A tryptophan just ahead of the active-site cysteines of bacterial thioredoxin offered a broad, flat ring for an antibody Fv to pack against. All structures and binding changes described here were computed from modelled interfaces, not measured.

Thioredoxin: MAENVLEFTDANFQSEVLEASEPVLVDFWAPWCGPCKMMMPTIEEIASDYSGRVRVGKLNTDENPGIASASSISAIPTVKLYKGGQVVETFVGVTPKERFAASLDSQL

Starting Fv: VH: QVQLVQSGAEVKKPGASVKVSCKASGYTVDLDNVHWVRQAPGQGLEWMGYISLLFDYTKYNEKFKGKATMTSDTSASTAYMELSSLRSDDTAVYYCARNLEDSRALHYWGQGTTVTVSS VL: DIVMTQSPSTLSASVGDRVTITCKASQSINNKLAWYQQKPGKAPKLLISDASSLQSGVPSRFSGSGSGTEFTLTISSLQPDDFATYFCQQANDLPSTFGQGTKLEIK

The two are predicted to dock like this:
Amino acid sequence: MAENVLEFTDANFQSEVLEASEPVLVDFWAPWCGPCKMMMPTIEEIASDYSGRVRVGKLNTDENPGIASASSISAIPTVKLYKGGQVVETFVGVTPKERFAASLDSQL
Amino acid sequence: QVQLVQSGAEVKKPGASVKVSCKASGYTVDLDNVHWVRQAPGQGLEWMGYISLLFDYTKYNEKFKGKATMTSDTSASTAYMELSSLRSDDTAVYYCARNLEDSRALHYWGQGTTVTVSS
Amino acid sequence: DIVMTQSPSTLSASVGDRVTITCKASQSINNKLAWYQQKPGKAPKLLISDASSLQSGVPSRFSGSGSGTEFTLTISSLQPDDFATYFCQQANDLPSTFGQGTKLEIK
Repeated sequence: MAENVLEFTDANFQSEVLEASEPVLVDFWAPWCGPCKMMMPTIEEIASDYSGRVRVGKLNTDENPGIASASSISAIPTVKLYKGGQVVETFVGVTPKERFAASLDSQL
Repeated sequence: QVQLVQSGAEVKKPGASVKVSCKASGYTVDLDNVHWVRQAPGQGLEWMGYISLLFDYTKYNEKFKGKATMTSDTSASTAYMELSSLRSDDTAVYYCARNLEDSRALHYWGQGTTVTVSS
Repeated sequence: DIVMTQSPSTLSASVGDRVTITCKASQSINNKLAWYQQKPGKAPKLLISDASSLQSGVPSRFSGSGSGTEFTLTISSLQPDDFATYFCQQANDLPSTFGQGTKLEIK
């Protein structure tokens, strides 16, 4: 796990994502998911590029079914951008870095 | 394209253990996301769990925790499942299988390994 | 655990018939439903994933439909090769669970 990519769980989601003062990018994934592996380098690059401005982390849906269900996750990978405790964008499927960057820039 | 070849049939006595192997062949490398499914005689299919080598992660169906232990040998492209403290109701065909892409559907299946537990 | 209920348990049909097998989930599984064919002594073979996505090499006479809690597998014109047991699988939640099977027999 890259040093800048946090781990989000059912236990910490409220404090680390919903109550965060900065935007939070959450990558919903699972170990069985091939396309999730393809997107790992992109998530790591975004975490590095936006360090100090955006909180970036991953939530393993096999271990955290509570938040996965509450977030209406029906396909993975899915990335959601939270700001002020609200989802402001959802990315379904493998998403290029440029789309994440554009969305994040619009929220900063 | 991908073939999963399992170890041969086993006959065991109650209380013994058995280790079933599942080797990927005809496909390079990444024996990731290996699931285990059992089928008792004349019965349906039961998902037992999966192992991901890339993420060093194992998830068990709670029903089989303590009974099954899933491991792997990346250098041999082989996944293993060990069943401990065998009982007669562990008699079944045990399949390994793999999902592809973003689906938990099981796209590739091994030929199955029959484990018979009898005294 | 999500319970998958298949019907019928056994189906007798003639070559050329249109055959429908249903699968009901005890709660919504979105479209995460797979269908398998299993012949005696063989491993299951994936026919359809995500309720309706036909796998490569599977004849076009097989089709799937449904979402939420109710799903169907249809064989539009039954062939002799189609005698088998068919299983549905929900691939939405863990543990993944299967229906009890439908044995398709020739009349």

Numbering is sequential along each chain, not by an antibody scheme. Antibody residues are marked heavy or light, and unmarked residues are thioredoxin's.

At the start, heavy N33, Y50, N99 and R104 surrounded that tryptophan, W32. Nearby lay a nonpolar patch around P31, the basic K37, and the acidic D62 and E63. Each mutant was compared with its parent, the best design up to that point.

## Heavy L53P and R104L

Together, heavy L53P and R104L were predicted to strengthen binding greatly. In CDR-H3, the arginine had lain against W32 and formed a salt bridge with D62, whereas leucine kept only the ring contact. Heavy N99 also stopped packing against W32, and light K32 lost its hydrogen bond to the S74 backbone.

Leucine may suit the nonpolar indole. Heavy position 53 had no steady contact before or after, though proline could have stiffened CDR-H2. Neither swap could be credited alone, and both were carried forward.

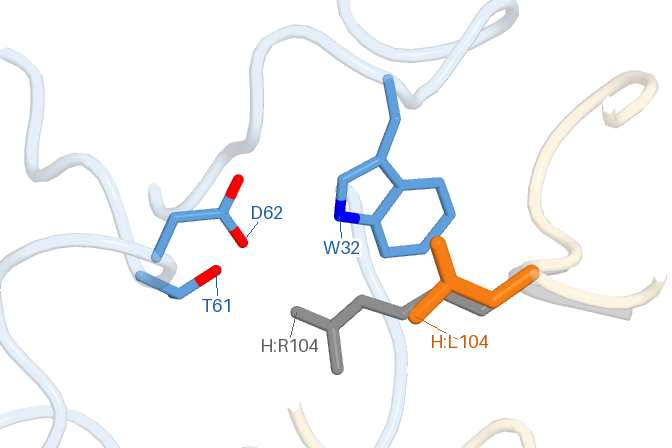
Heavy R104L beside W32, T61 and D62, with the old side chain gray, the new one orange and the target's residues blue. Throughout, dashed lines are the polar contacts of just the one model drawn; the text counts only contacts that most of the models share.

## Heavy Y57L and L104Y

The heavy Y57L and L104Y mutant was a far poorer predicted binder. Heavy Y57 had touched P31 and hydrogen-bonded to E63, a bond that a leucine side chain cannot make. The new tyrosine may also have crowded W32, but the mutant could not be placed reliably on the target.

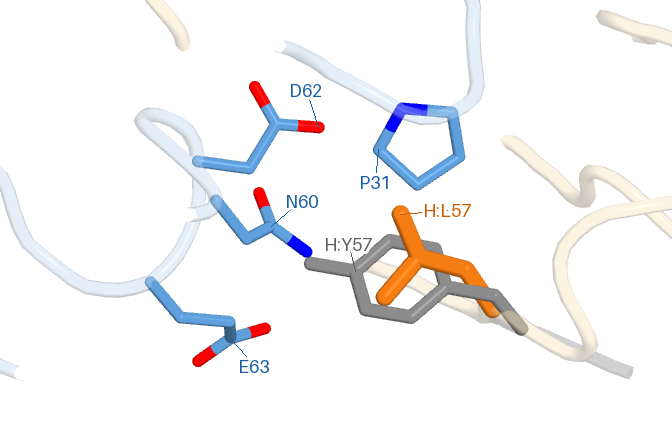
Heavy Y57L laid onto the parent's pose, near P31, D62 and E63.

## Heavy D32Q and F55M

Combining heavy D32Q and F55M was predicted to destabilize the complex severely. The aspartate had paired with K37, while the phenylalanine had nestled among W29, P31, K37 and M40. No dependable structure emerged, but losing both a charge and a ring plausibly loosened the hold around K37.

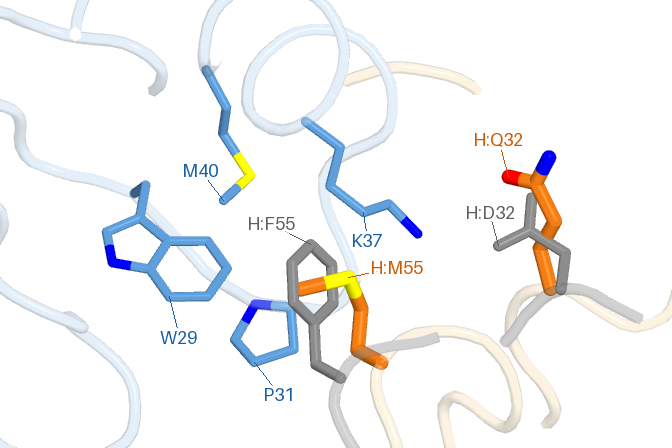
Heavy F55M and D32Q with W29, P31, K37 and M40.

## Light L94G

Light L94G was expected to be a much weaker binder. The CDR-L3 leucine had rested against D62, and glycine made no lasting contact. Heavy E101 also lost its backbone hydrogen bond to G34, although light N30 gained one to the S74 backbone. The leucine may therefore have helped seat the wider interface.

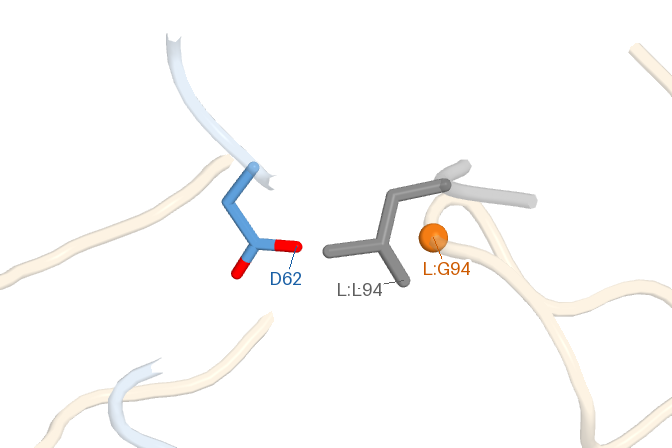
Light L94G next to D62.

## Heavy Y50H and S52F

Heavy Y50H with S52F was predicted to weaken binding sharply. The tyrosine had packed against P31 and W32 and hydrogen-bonded to D62, while the serine had only grazed P31 and K37. The new contacts were uncertain. Histidine may have fallen short of D62, or phenylalanine may have lacked room.

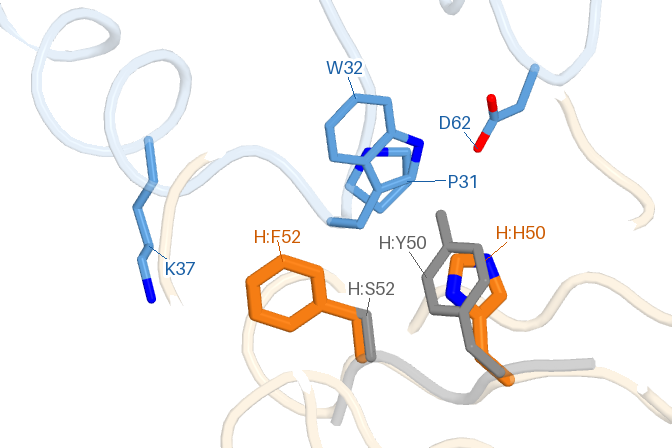
Heavy S52F and Y50H among P31, W32, K37 and D62.

## Heavy E101S and D102S, light L94P

Heavy E101S and D102S plus light L94P gave a much poorer predicted binder, with no trustworthy pose. Both acidic residues had leaned on P35, which short serines would probably cover less well. Light L94 was gone from beside D62 too, so the cause remained ambiguous.

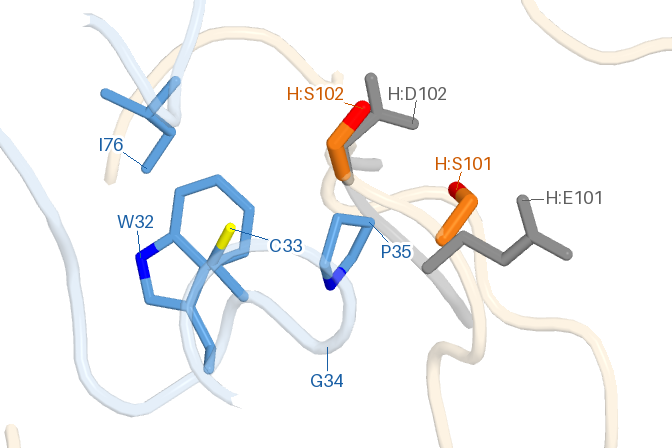
Heavy D102S and E101S near W32, G34 and P35.

## Heavy F55Y and Y57H, light L94Y

Heavy F55Y and Y57H with light L94Y were predicted to destabilize the complex greatly. The geometry was unresolved, leaving several possible explanations: a hydroxyl added at the nonpolar patch by W29, a histidine too short to reach E63, or a bulky ring against D62.

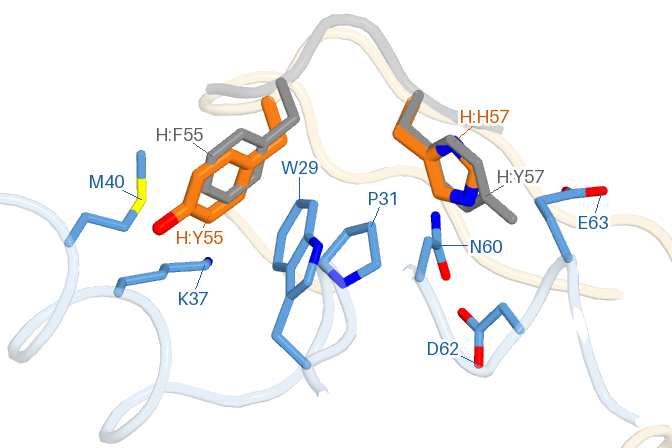
Heavy F55Y and Y57H overlaid on the parent's pose, with W29, P31, M40 and E63.

## Heavy S52W

On its own, heavy S52W was predicted to weaken binding drastically. Serine had sat at the edge of P31 and K37, and tryptophan yielded no reliable arrangement. Along with the earlier phenylalanine mutant, this suggested a space too tight for a ring. A sparse contact need not mean an empty pocket.

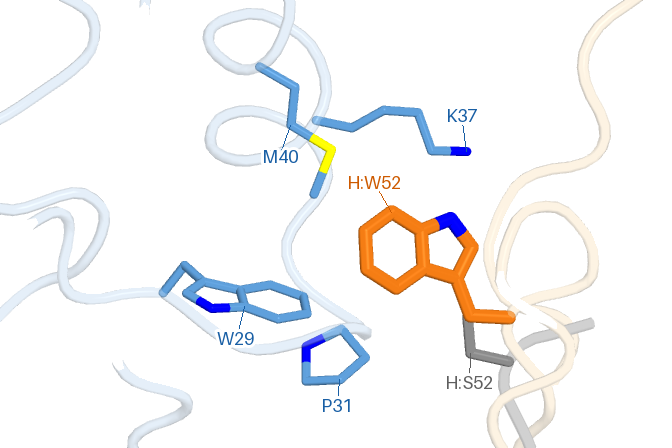
Heavy S52W beside W29, P31, K37 and M40.

## Heavy F55W, D102E and S103G

The mutant bearing heavy F55W, D102E and S103G was expected to be a far weaker binder. Its placement was uncertain. Tryptophan may have overfilled the patch by W29 and M40, glutamate may have fitted P35 less well, or glycine may have slackened the loop where serine had brushed W32.

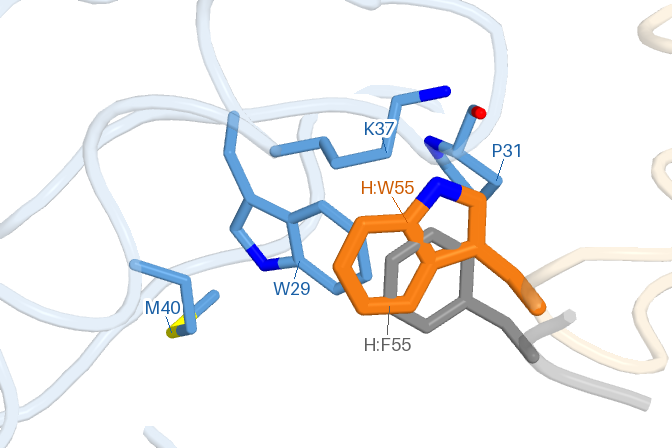
Heavy F55W with W29, P31, K37 and M40.

## Heavy N99R

Heavy N99R made a much poorer predicted binder. Asparagine had hydrogen-bonded to the W32 backbone. With arginine, the antibody adopted a different pose, bonding instead to S72 and the A70 backbone. The long side chain probably could not fit the original site.

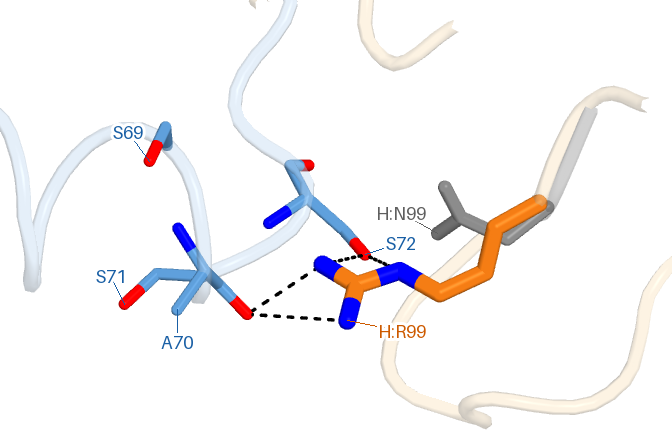
Heavy N99R near A70 and S72, with the parent laid onto the new pose.

## Heavy K59Y and E101L

Pairing heavy K59Y and E101L was predicted to destabilize the complex strongly. Lysine had bonded to the D62 backbone and formed a salt bridge with E63, and glutamate had contacted G34 and P35. Removing a positive charge beside two acids may have hurt, but no credible structure showed which swap mattered.

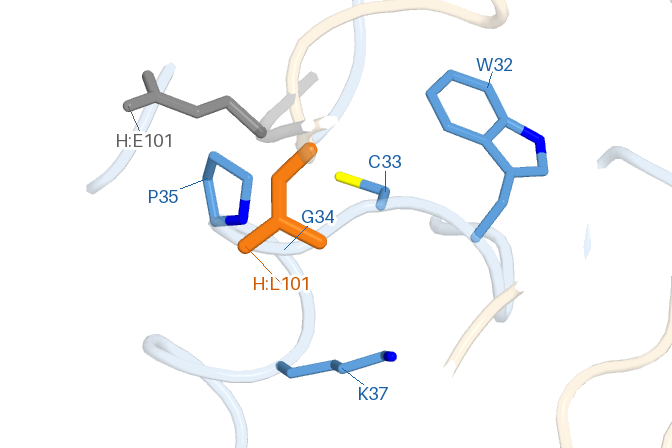
Heavy E101L superimposed on the parent's pose, near G34, P35 and K37.

## Heavy E101F

Heavy E101F alone was predicted to weaken binding greatly. The backbone hydrogen bond to G34 survived, but packing against P35 disappeared, and heavy F55 lost its contact with P31. In this parent, the ring seemed to disturb the surrounding fit.

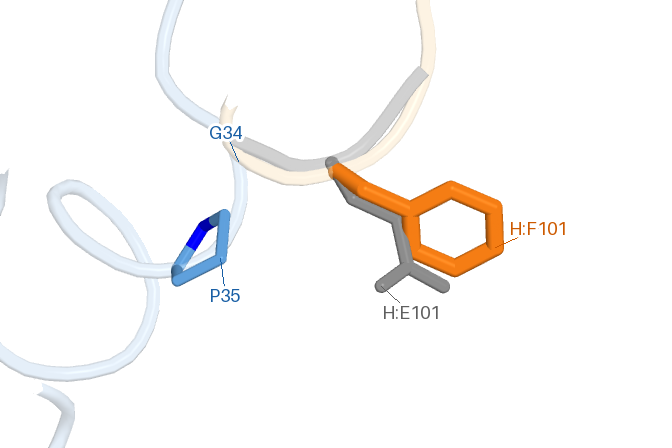
Heavy E101F beside G34 and P35.

## Heavy N33A, L54D and E101F

Heavy N33A, L54D and E101F together were predicted to stabilize the complex, and this mutant became the parent. Alanine stayed against W32 while giving up asparagine's hydrogen bonds to K37 and the W32 backbone. Aspartate replaced leucine's packing against K37 with a salt bridge. Phenylalanine now kept both the G34 bond and the P35 contact, and heavy N99 packed against W32 again.

The companion swaps may have let the ring settle, or simply outweighed its cost. A swap's result in isolation thus need not foretell how a combination fares.

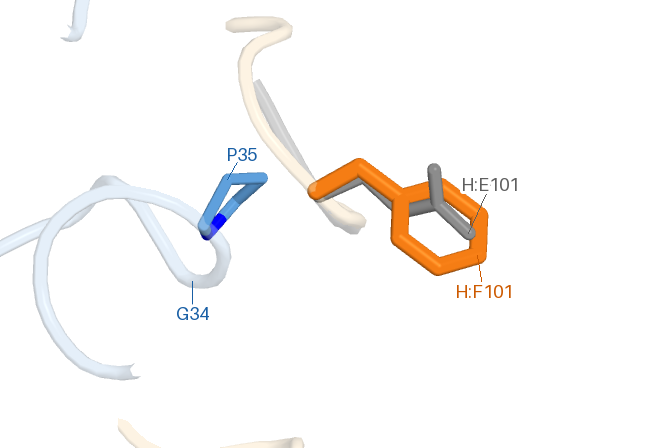
Heavy E101F in the triple mutant, with G34 and P35.

## Heavy Y50W, F55L and Y57N

With heavy Y50W, F55L and Y57N, the Fv was expected to be a much weaker binder. All three original rings had touched P31, and the tyrosines had hydrogen-bonded to D62 and E63. The swaps presumably dismantled this aromatic cluster, although no firm pose was available to show how.

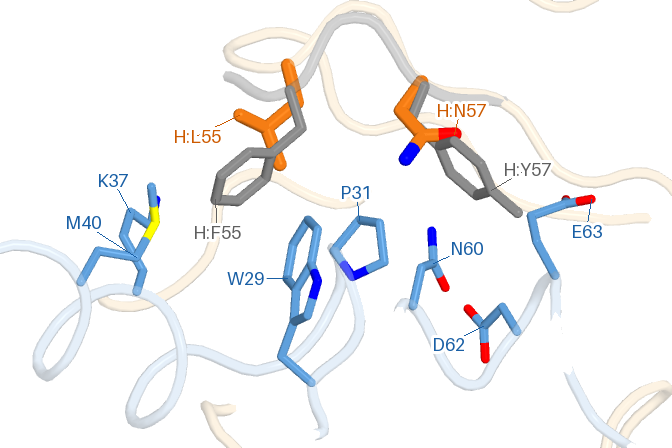
Heavy F55L and Y57N laid onto the parent's pose, around W29, P31 and E63.

## Heavy Y57W

Heavy Y57W was a poorer predicted binder, though by less than the earlier losses. Tryptophan kept the P31 contact and reached W29, but gave up the packing and hydrogen bond with E63. Extra nonpolar contact apparently did not repay the loss of tyrosine's well-placed hydroxyl.

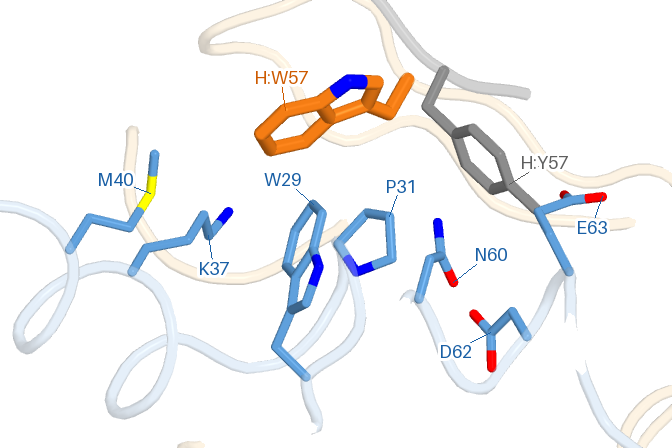
Heavy Y57W near W29, P31 and E63.

## Heavy H107A

Heavy H107A was predicted to strengthen binding, and the swap was kept. Neither histidine nor alanine touched the target consistently. Elsewhere, heavy F101 gained packing against G34 and M38, and heavy Y57 against D62. Heavy K59 lost its salt bridge to E63, and heavy N99 its packing against W32. The effect was probably indirect, perhaps through a shift in CDR-H3.

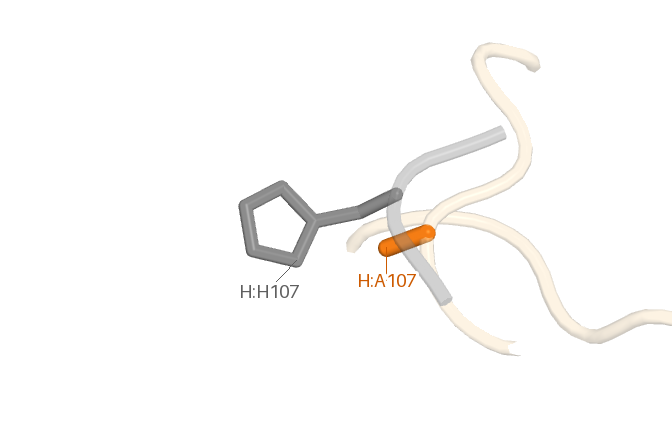
Heavy H107A, with no target residue close enough to be drawn.

## The resulting design and its lessons

The best design overall carried heavy N33A, L53P, L54D, E101F, R104L and H107A, and was expected to be a far stronger binder than the starting Fv.

Final Fv: VH: QVQLVQSGAEVKKPGASVKVSCKASGYTVDLDAVHWVRQAPGQGLEWMGYISPDFDYTKYNEKFKGKATMTSDTSASTAYMELSSLRSDDTAVYYCARNLFDSLALAYWGQGTTVTVSS VL: DIVMTQSPSTLSASVGDRVTITCKASQSINNKLAWYQQKPGKAPKLLISDASSLQSGVPSRFSGSGSGTEFTLTISSLQPDDFATYFCQQANDLPSTFGQGTKLEIK

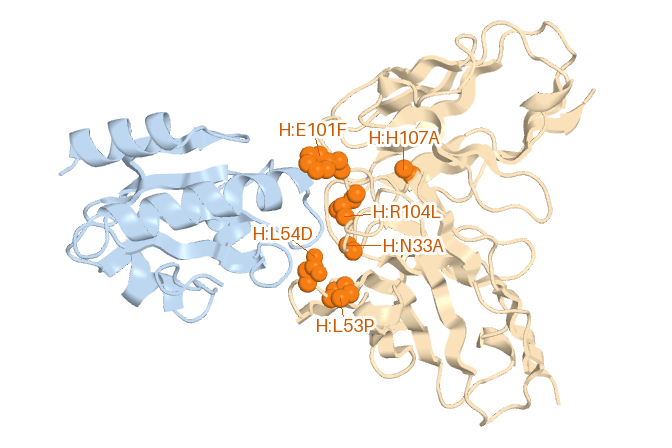
The final complex, with thioredoxin pale blue, the Fv pale orange and side chains that differ from the start as orange spheres.

The predictions favored an aromatic cluster around P31: heavy F55 against W29, K37 and M40, and heavy Y50 and Y57 hydrogen-bonding to D62 and E63. Around W32, they favored designs with nonpolar heavy A33 and L104, plus the short, polar heavy N99 to bond with its backbone. Acidic heavy D54 complemented K37, and light L94 supplied packing against D62. Heavy F101 covered G34, P35 and M38, but was favored only alongside other swaps. Of the retained swaps, only heavy H107A, away from the contact surface, showed a predicted benefit by itself.

The predictions argued against bulky side chains at heavy positions 52 and 99, against stripping the side chain from light L94, and against replacing the three CDR-H2 rings, even with other aromatics.